# Nanobody substitutions at the surface of UPF0102 protein TOL_0841

The nanobody covered a patch of β-strands, neighboring helices and loops on its target, the UPF0102 protein TOL_0841 from Gammaproteobacteria. All structures and outcomes described here were computed, and none was measured experimentally.

Target sequence: MWIPRNKAKSSASKGKTGDSSHRAAGERRELDAEEWLIQRGFVPITRNYRTRGGEIDLIMRDADTLVFVEVRYRKTTEHGTGAETITYHKQQRLRRAALHYLQKHFGSREPPCRFDVMSGTGDPVIFEWISNAF

Starting nanobody sequence: QLQLVESGGGLVQAGGSMRLSCAASGTIDNYAMGWHRQAPGKQRELVARIYKKYPMYDDSVKGRFTISRDNTKNTVYLQMNSLKVEDTAVYYCAALTTDPSDDGYDLHTYWGQGTQVTVSS

This is the structural model for those sequences.
């Protein structure tokens, strides 16, 4: 069961001044995941695609398929689970952002697409790639 | 419309070396560039790809082939060493879009015409 890591600390604040260090750390992990996927033949398109209804960490190509990637990181695993799942709420936010991207860049065309998860743990990071996660 | 022209193919003895070149009709800066090959009766398969300075290789060629690019000449290269008979194929240069805003928002791959590589025993 996958649970978002960063929601609890900033739920009550505006979060403007405290967010920059979290963004920098998150962006580093996203770059690490991107490079890992590039080494496996993915081609990058964009990072951090944001909409009002959601955000996509990485948008990449796998051959002719458009892949929307969620990147997750934990310092350690406290349980020995092999894979993480994305909550239903987070999946819906990802789908909304992906739809916005498709409408903006592809209009009425519908390229093959899917959602993948890159789950990273430890330092140095070890990634688990979950293709077609939802 | 990006056009790609391969050159450098031909006949080579097993154990030999050969360098392929792919000249593009325009800038390749924003493309992932690659080489694919197709042997008779087989499907086209990826051999190597390079995005910026990051190469990737199929396991069958790792350590023997090197992909490189020269963006100032809009050219990508494939250096093939320690060639084997099973490397015999038509080799195709490919350019994969990485920014859909430039050419009408398509996920697209541009292909060259191919160059024959034949490795004799």
């Amino acid at each position: 069961m996958w649970i978002p890591r960063n929601k609890a600390k900033s739920s009550a604040s505006k979060g403007k001044t405290g967010d920059s260090s979290h963004r920098a750390a998150g962006e580093r992990r996203e770059l690490d995941a991107e490079e890992w996927l590039i080494q496996r033949g993915f081609v990058p398109i964009t990072r951090n695609y944001r909409t009002r209804g959601g955000e996509i960490d990485l948008i990449m190509r796998d051959a002719d398929t458009l892949v929307f990637v969620e990147v997750r990181y934990r310092k350690t695993t406290e349980h020995g689970t092999g894979a993480e799942t994305i909550t239903y709420h987070k999946q819906q936010r990802l789908r909304r952002a992906a739809l916005h991207y498709l409408q903006k860049h592809f209009g009425s065309r519908e390229p093959p697409c899917r959602f993948d998860v890159m789950s990273g743990t430890g330092d140095p990071v070890i990634f688990e790639w979950i293709s077609n996660a939802f | 419309q990006l056009q790609l022209v391969e050159s450098g193919g031909g006949l080579v003895q097993a154990g030999g070396s050969m360098r392929l070149s792919c000249a593009a009709s325009g800038t390749i800066d924003n493309y992932a560039m690659g080489w694919h090959r197709q042997a008779p009766g087989k499907q086209r398969e990826l051999v190597a790809r390079i995005y910026k300075k990051y190469p990737m290789y199929d396991d069958s060629v790792k350590g023997r082939f090197t992909i490189s690019r020269d963006n100032t000449k809009n050219t990508v290269y494939l250096q093939m060493n320690s060639l084997k008979v099973e490397d015999t194929a038509v080799y195709y240069c490919a350019a994969l879009t990485t920014d859909p805003s430039d050419d009408g928002y398509d996920l697209h791959t541009y292909w060259g015409q191919g160059t024959q590589v034949t490795v004799s025993s």

Residues are numbered sequentially along each chain, not by an antibody scheme. In the starting model, the binder's first two complementarity-determining regions, CDR1 and CDR2, lay against the target between Glu35 and Pro44. The long CDR3 extended over target Val43, Ile45, Arg61, Leu66, Phe106 and Arg109. Each variant was built from, and compared with, the best design up to that point, called the current lead.

## Round 1: p.Arg49Tyr

With p.Arg49Tyr in CDR2, the complex was predicted to be less stable. Binder Arg49 had hydrogen-bonded to the backbone of target Gly41 and rested against Val43. The variant could not be placed reliably, but a rigid phenol may be unable to reproduce the reach of arginine toward a backbone carbonyl. The starting design remained the current lead.

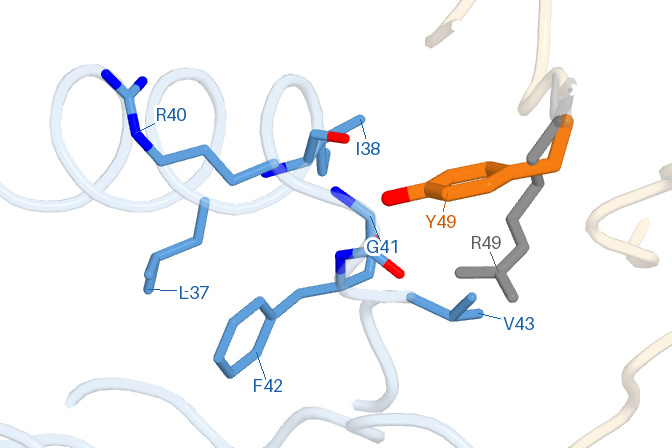
The p.Arg49Tyr site, with the old side chain in gray, the new one in orange and target residues, including Gly41 and Val43, in blue. Here and below, any dashes link polar atoms that lie close in one sampled model; the discussion ignores those that don't recur across predictions.

## Round 2: p.Thr98Trp

The modelled interface for p.Thr98Trp was worse than that of the current lead. In CDR3, the small binder Thr98 had lain against Val43 on a target strand. No dependable pose emerged for the variant, so crowding by the much larger indole was only a plausible explanation. Threonine was retained.

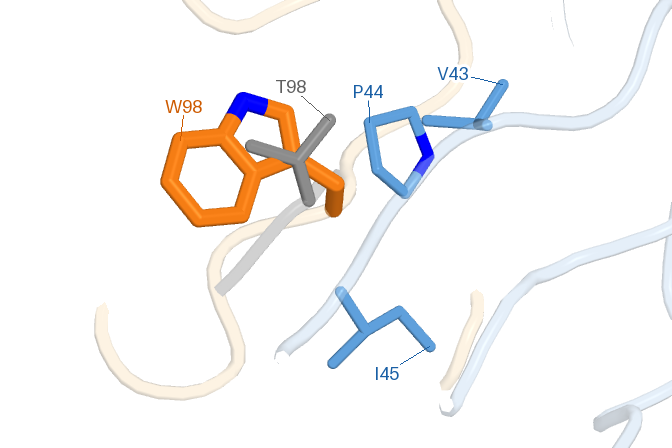
The p.Thr98Trp substitution beside target Val43, Pro44 and Ile45.

## Round 3: p.Thr109Trp

Variant p.Thr109Trp behaved as a compromised binder in the prediction and was set aside. Binder Thr109, late in CDR3, had formed a hydrogen bond with target Arg61. Tryptophan has no side-chain oxygen to accept such a bond, which may have mattered, although the variant's own contacts were uncertain.

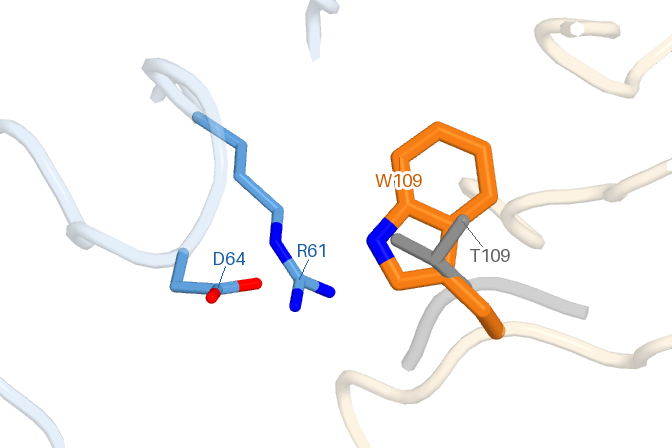
The p.Thr109Trp substitution with target Arg61 and Asp64.

## Round 4: p.Asp106Gly

The p.Asp106Gly variant's predicted engagement with the target intensified, and it became the current lead. Binder Asp106 in CDR3 had made a salt bridge with target Arg109, whereas glycine only grazed target Arg61. These contacts did not explain the gain. Glycine may have let the loop adopt a more favorable shape, and exposed salt bridges often contribute little because water competes for both charges.

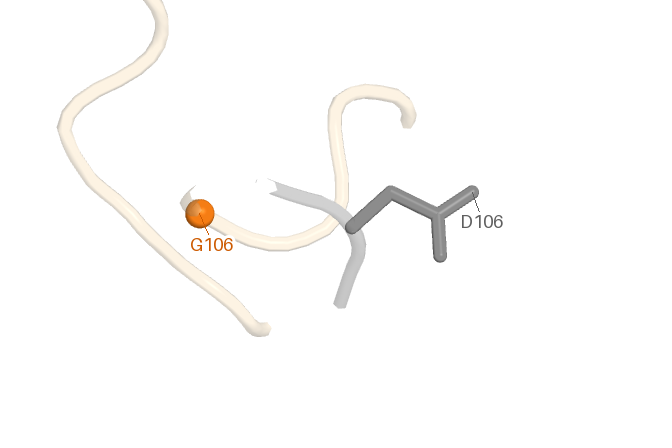
The p.Asp106Gly site, with no target residue near enough to be drawn.

## Round 5: p.Thr98Tyr and p.Pro100Val

The variant combining p.Thr98Tyr and p.Pro100Val was predicted to bind far less strongly. In the current lead's CDR3, Thr98 skimmed target Val43, Pro44 and Ile45, while binder Pro100 nestled against target Ile45, Tyr101 and His105. The variant had no trustworthy pose. Added bulk at position 98, loss of the proline ring, or both could have been responsible, and neither substitution was kept.

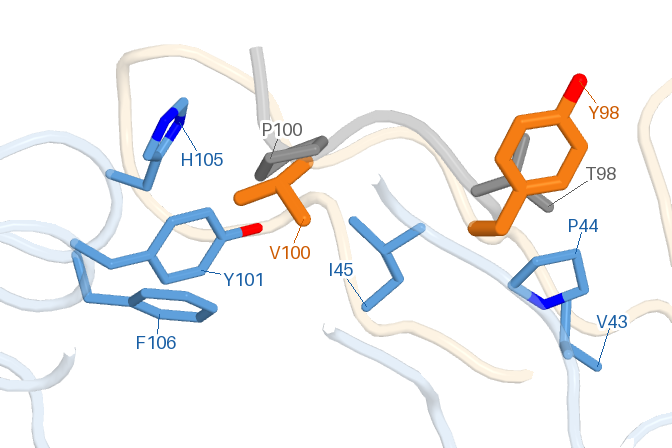
The p.Thr98Tyr and p.Pro100Val substitutions among target residues including Val43, Ile45, Tyr101 and His105.

## Round 6: p.His108Tyr

The substitution p.His108Tyr impaired predicted binding, so the current lead was unchanged. Binder His108 in CDR3 had hydrogen-bonded to target Arg61 through its backbone, which tyrosine could in principle also do. With the variant's placement unresolved, the contacts offered no explanation.

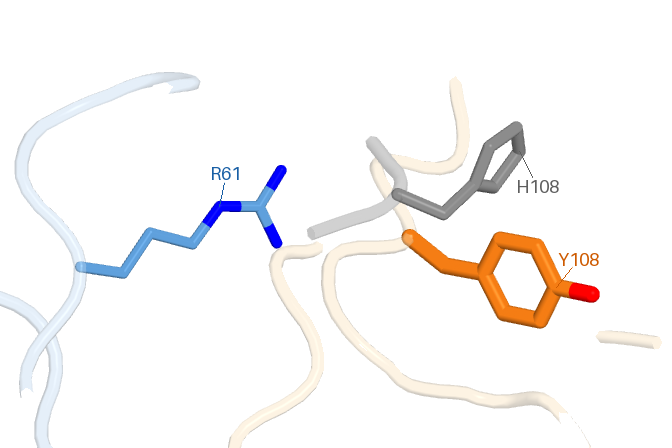
The p.His108Tyr substitution next to target Arg61.

## Round 7: p.Ala32Trp, p.Tyr54Leu and p.Pro100Val

Once the binder acquired p.Ala32Trp, p.Tyr54Leu and p.Pro100Val, the complex was expected to be much less stable. All three CDRs were affected: binder Ala32 had contacted target Val43, binder Tyr54 had leaned on Glu35 and Ile38 of a target helix, and binder Pro100 had met target Ile45, Tyr101 and His105. No reliable arrangement was found, and the loss could not be assigned to one substitution. All three were dropped.

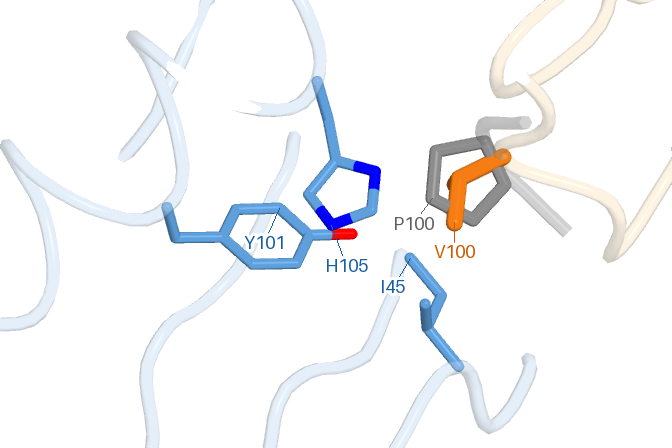
The p.Pro100Val site with target Ile45, Tyr101 and His105.

## Round 8: p.Pro100Leu

For p.Pro100Leu, the computed interface fell below that of the current lead. Here the binder's proline, seated against target Ile45, Tyr101 and His105, was replaced on its own. Leucine is also nonpolar, so the result suggested that proline's compact shape or backbone restraint mattered, though the leucine could not be located with confidence. Proline stayed.

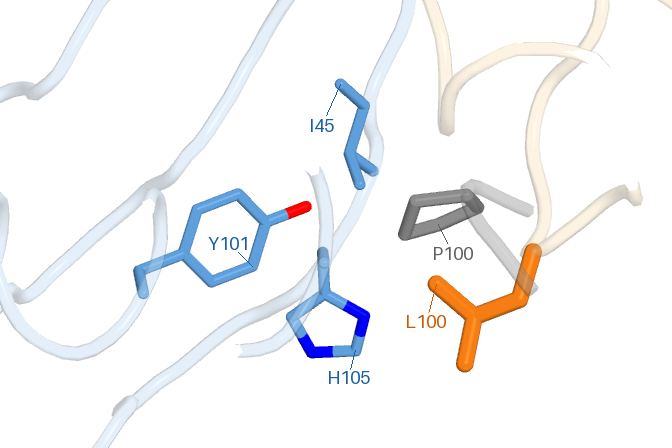
The p.Pro100Leu substitution facing target Ile45, Tyr101 and His105.

## Round 9: p.Met56Phe

Variant p.Met56Phe was modelled as an improved binder and became the current lead. In CDR2, Met56 had touched target Gly41; phenylalanine kept that contact and also reached target Arg40. Glycine leaves its backbone exposed, and a flat aromatic ring may have covered this stretch more fully.

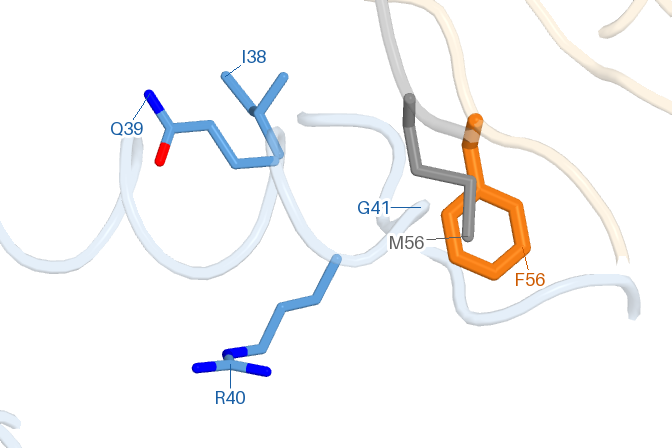
The p.Met56Phe substitution alongside target Ile38, Gln39, Arg40 and Gly41.

## Round 10: p.Gly104Trp and p.Tyr105Gly

With p.Gly104Trp and p.Tyr105Gly together, predicted engagement grew stronger, and both were carried forward. Binder Gly104 had only brushed target His105, whereas tryptophan lay against target Arg109. The backbone hydrogen bond from binder position 105 switched from target Arg109 to Tyr101.

Elsewhere in CDR3, Pro100 exchanged its packing against target His105 for a backbone hydrogen bond to it. Binder Gly106 gained a backbone bond to target Arg61, and binder Leu107 reached target Pro111. An indole pairs well with arginine, and glycine may have helped the loop resettle, but this round could not separate their effects.

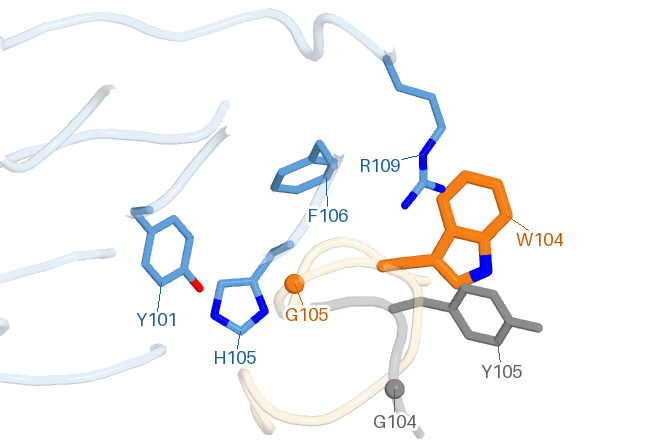
The p.Gly104Trp and p.Tyr105Gly substitutions with target Tyr101, His105, Phe106 and Arg109.

## Round 11: p.Ala32Ile

The p.Ala32Ile variant was computed to bind much more weakly and was discarded. Binder Ala32 had sat directly against target Val43. Although the variant gave no credible pose, the simplest inference was that a methyl group fitted here and a larger, branched side chain did not. The tryptophan-containing variant of round 7 was consistent with this reading.

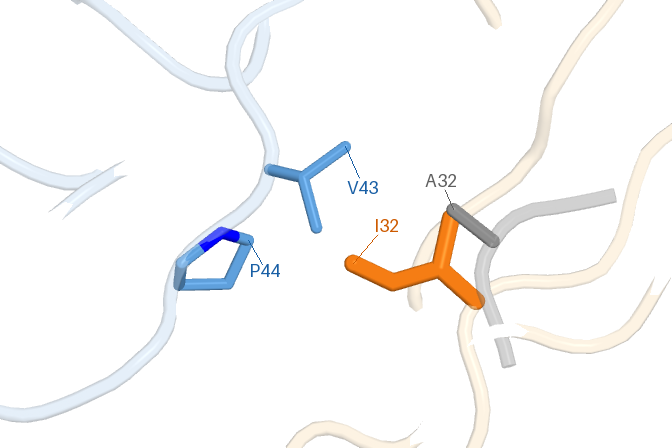
The p.Ala32Ile substitution opposite target Val43 and Pro44.

## Round 12: p.Leu107Phe

Introducing p.Leu107Phe weakened predicted binding. Binder Leu107 had fitted among target Arg61, Leu66, Phe106 and Pro111, with its backbone hydrogen-bonded to Arg61. Phenylalanine kept those neighbors and added target Asp64 and Thr65, while binder Arg49 gained contact with target Val43.

However, the backbone bonds from binder positions 106 and 107 to target Arg61 disappeared, as did that from binder Asp103 to target Arg109. The larger ring probably displaced the loop, trading well-aligned hydrogen bonds for broader contact. Leucine was retained.

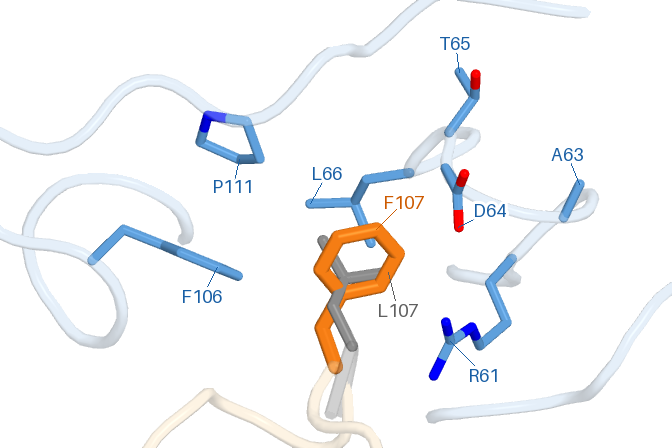
The p.Leu107Phe substitution amid target residues including Arg61, Asp64, Thr65, Leu66, Phe106 and Pro111.

## Round 13: p.Leu96Gln

When the binder carried p.Leu96Gln, the modelled complex was less stable. Both side chains at this CDR3 position rested against target Arg61, while target Val43 lost contact with binder Thr98 and gained it with binder Arg49. Leucine may have better suited the aliphatic part of the target's arginine, since burying an amide without a hydrogen bond is costly. The current lead stood.

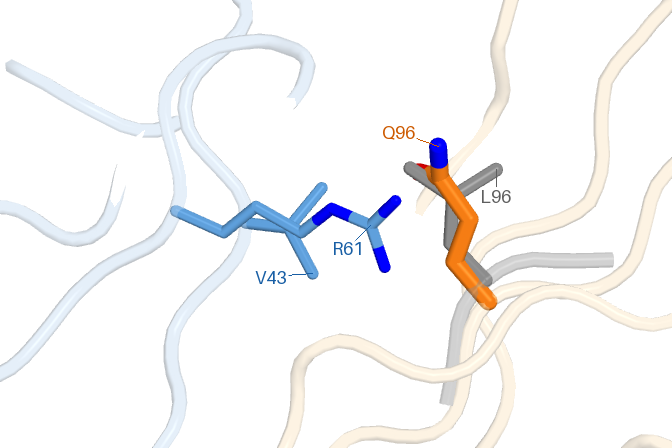
The p.Leu96Gln substitution near target Val43 and Arg61.

## Round 14: p.Leu96Gly and p.Gly105Ala

The predicted interface for p.Leu96Gly with p.Gly105Ala was far worse than that of the current lead. The first removed a side chain that had lain against target Arg61. The second added a methyl group where the binder's backbone had bonded to target Tyr101. Lost packing, a restricted loop or both might have contributed, but the variant's pose was too uncertain to tell. Neither was adopted.

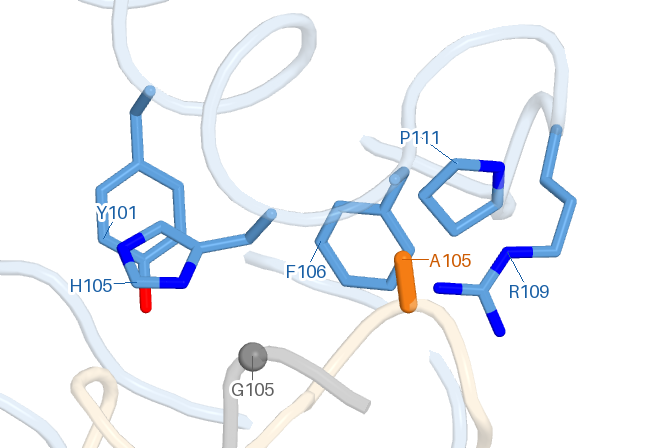
The p.Gly105Ala site with target Tyr101, His105, Phe106, Arg109 and Pro111.

## Round 15: p.Pro55Thr, p.Phe56Met and p.His108Tyr

The variant bearing p.Pro55Thr, p.Phe56Met and p.His108Tyr behaved as a better binder in the prediction and became the current lead. Binder Pro55 had lightly touched target Gln39, whereas threonine made no consistent contact. The restored binder Met56 met target Gly41 but not Arg40, and binder Tyr108 preserved the backbone bond to target Arg61.

Binder Arg49 and Pro100 gained packing against target Val43 and His105, respectively. Binder Tyr51 lost contact with target Ile38, and binder Tyr54 and Gly105 lost their respective hydrogen bonds to target Glu35 and Tyr101. These exchanges did not clearly explain the gain. Because Met56 and Tyr108 had each been the poorer choice earlier, removing the CDR2 proline or the intervening changes in CDR3 may have altered their effects, but no substitution was isolated.

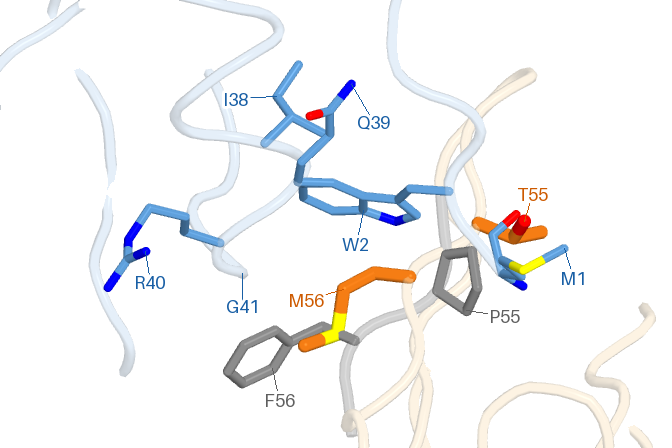
The p.Pro55Thr and p.Phe56Met sites with target residues including Ile38, Gln39, Arg40 and Gly41.

## Round 16: p.Trp104Gly

The p.Trp104Gly variant's predicted engagement faded, and tryptophan was kept. Either residue made only glancing contact with target Phe106 and Arg109. With glycine, however, backbone hydrogen bonds were lost from binder Asp103 to target Arg109 and from binder Gly106 to target Arg61. This single reversal suggested that tryptophan helped by supporting the shape of CDR3.

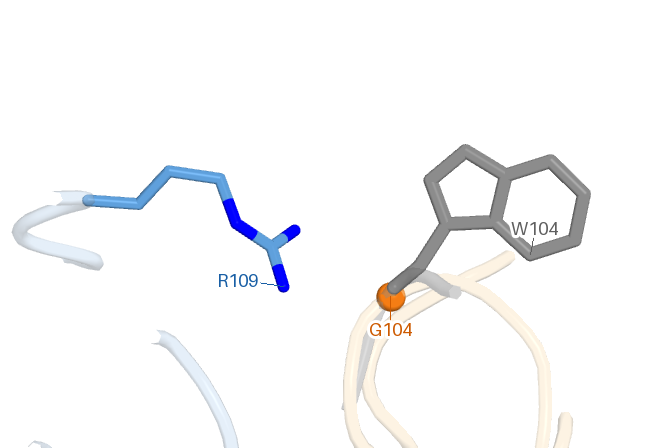
The p.Trp104Gly substitution beside target Arg109.

## The best design and the target's preferences

The design from round 15 was the best overall, with a confidently predicted interface that ranked far above the starting one. It differed from the start by p.Pro55Thr, p.Gly104Trp, p.Tyr105Gly, p.Asp106Gly and p.His108Tyr.

Final nanobody sequence: QLQLVESGGGLVQAGGSMRLSCAASGTIDNYAMGWHRQAPGKQRELVARIYKKYTMYDDSVKGRFTISRDNTKNTVYLQMNSLKVEDTAVYYCAALTTDPSDDWGGLYTYWGQGTQVTVSS

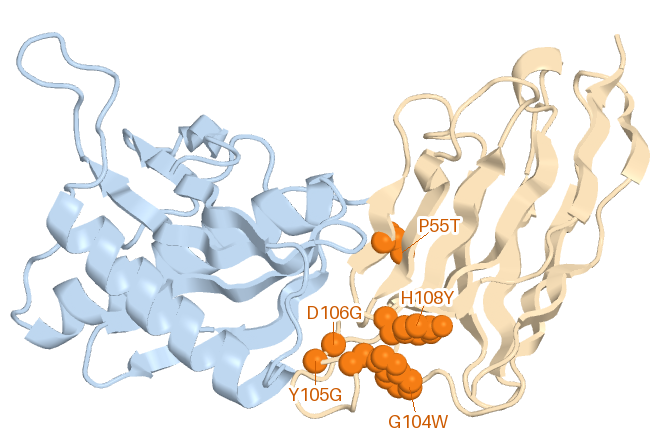
The whole final complex, with the target in pale blue, the binder in pale orange and side chains that differ from the start as orange spheres.

The predictions favored a CDR3 that surrounded target Arg61. Binder Thr97, Gly106, Leu107 and Tyr108 bonded to it through their backbones, nonpolar Leu96 rested against it, and the small, polar Thr109 bonded to both it and target Asp64. The preferred loop had proline at 100, tryptophan at 104, glycine at 106 and, less certainly, glycine at 105. Leucine at 107 suited the hydrophobic patch formed by target Leu66, Phe106 and Pro111.

Across the rest of the site, the predictions favored a small binder Ala32 against target Val43 and a long hydrogen-bond donor, binder Arg49, at the backbone of target Gly41. Binder Tyr51 and Tyr54 covered target Pro44, Glu35 and Ile38, while position 56 accepted methionine or phenylalanine, depending on context.

The changes to avoid, by these predictions, were added bulk at binder positions 32, 98, 107 and 109, a polar amide at 96, and replacement of Arg49 or Pro100. Preserving the backbone hydrogen bonds of CDR3 appeared to matter more than enlarging its contact surface or keeping its salt bridge.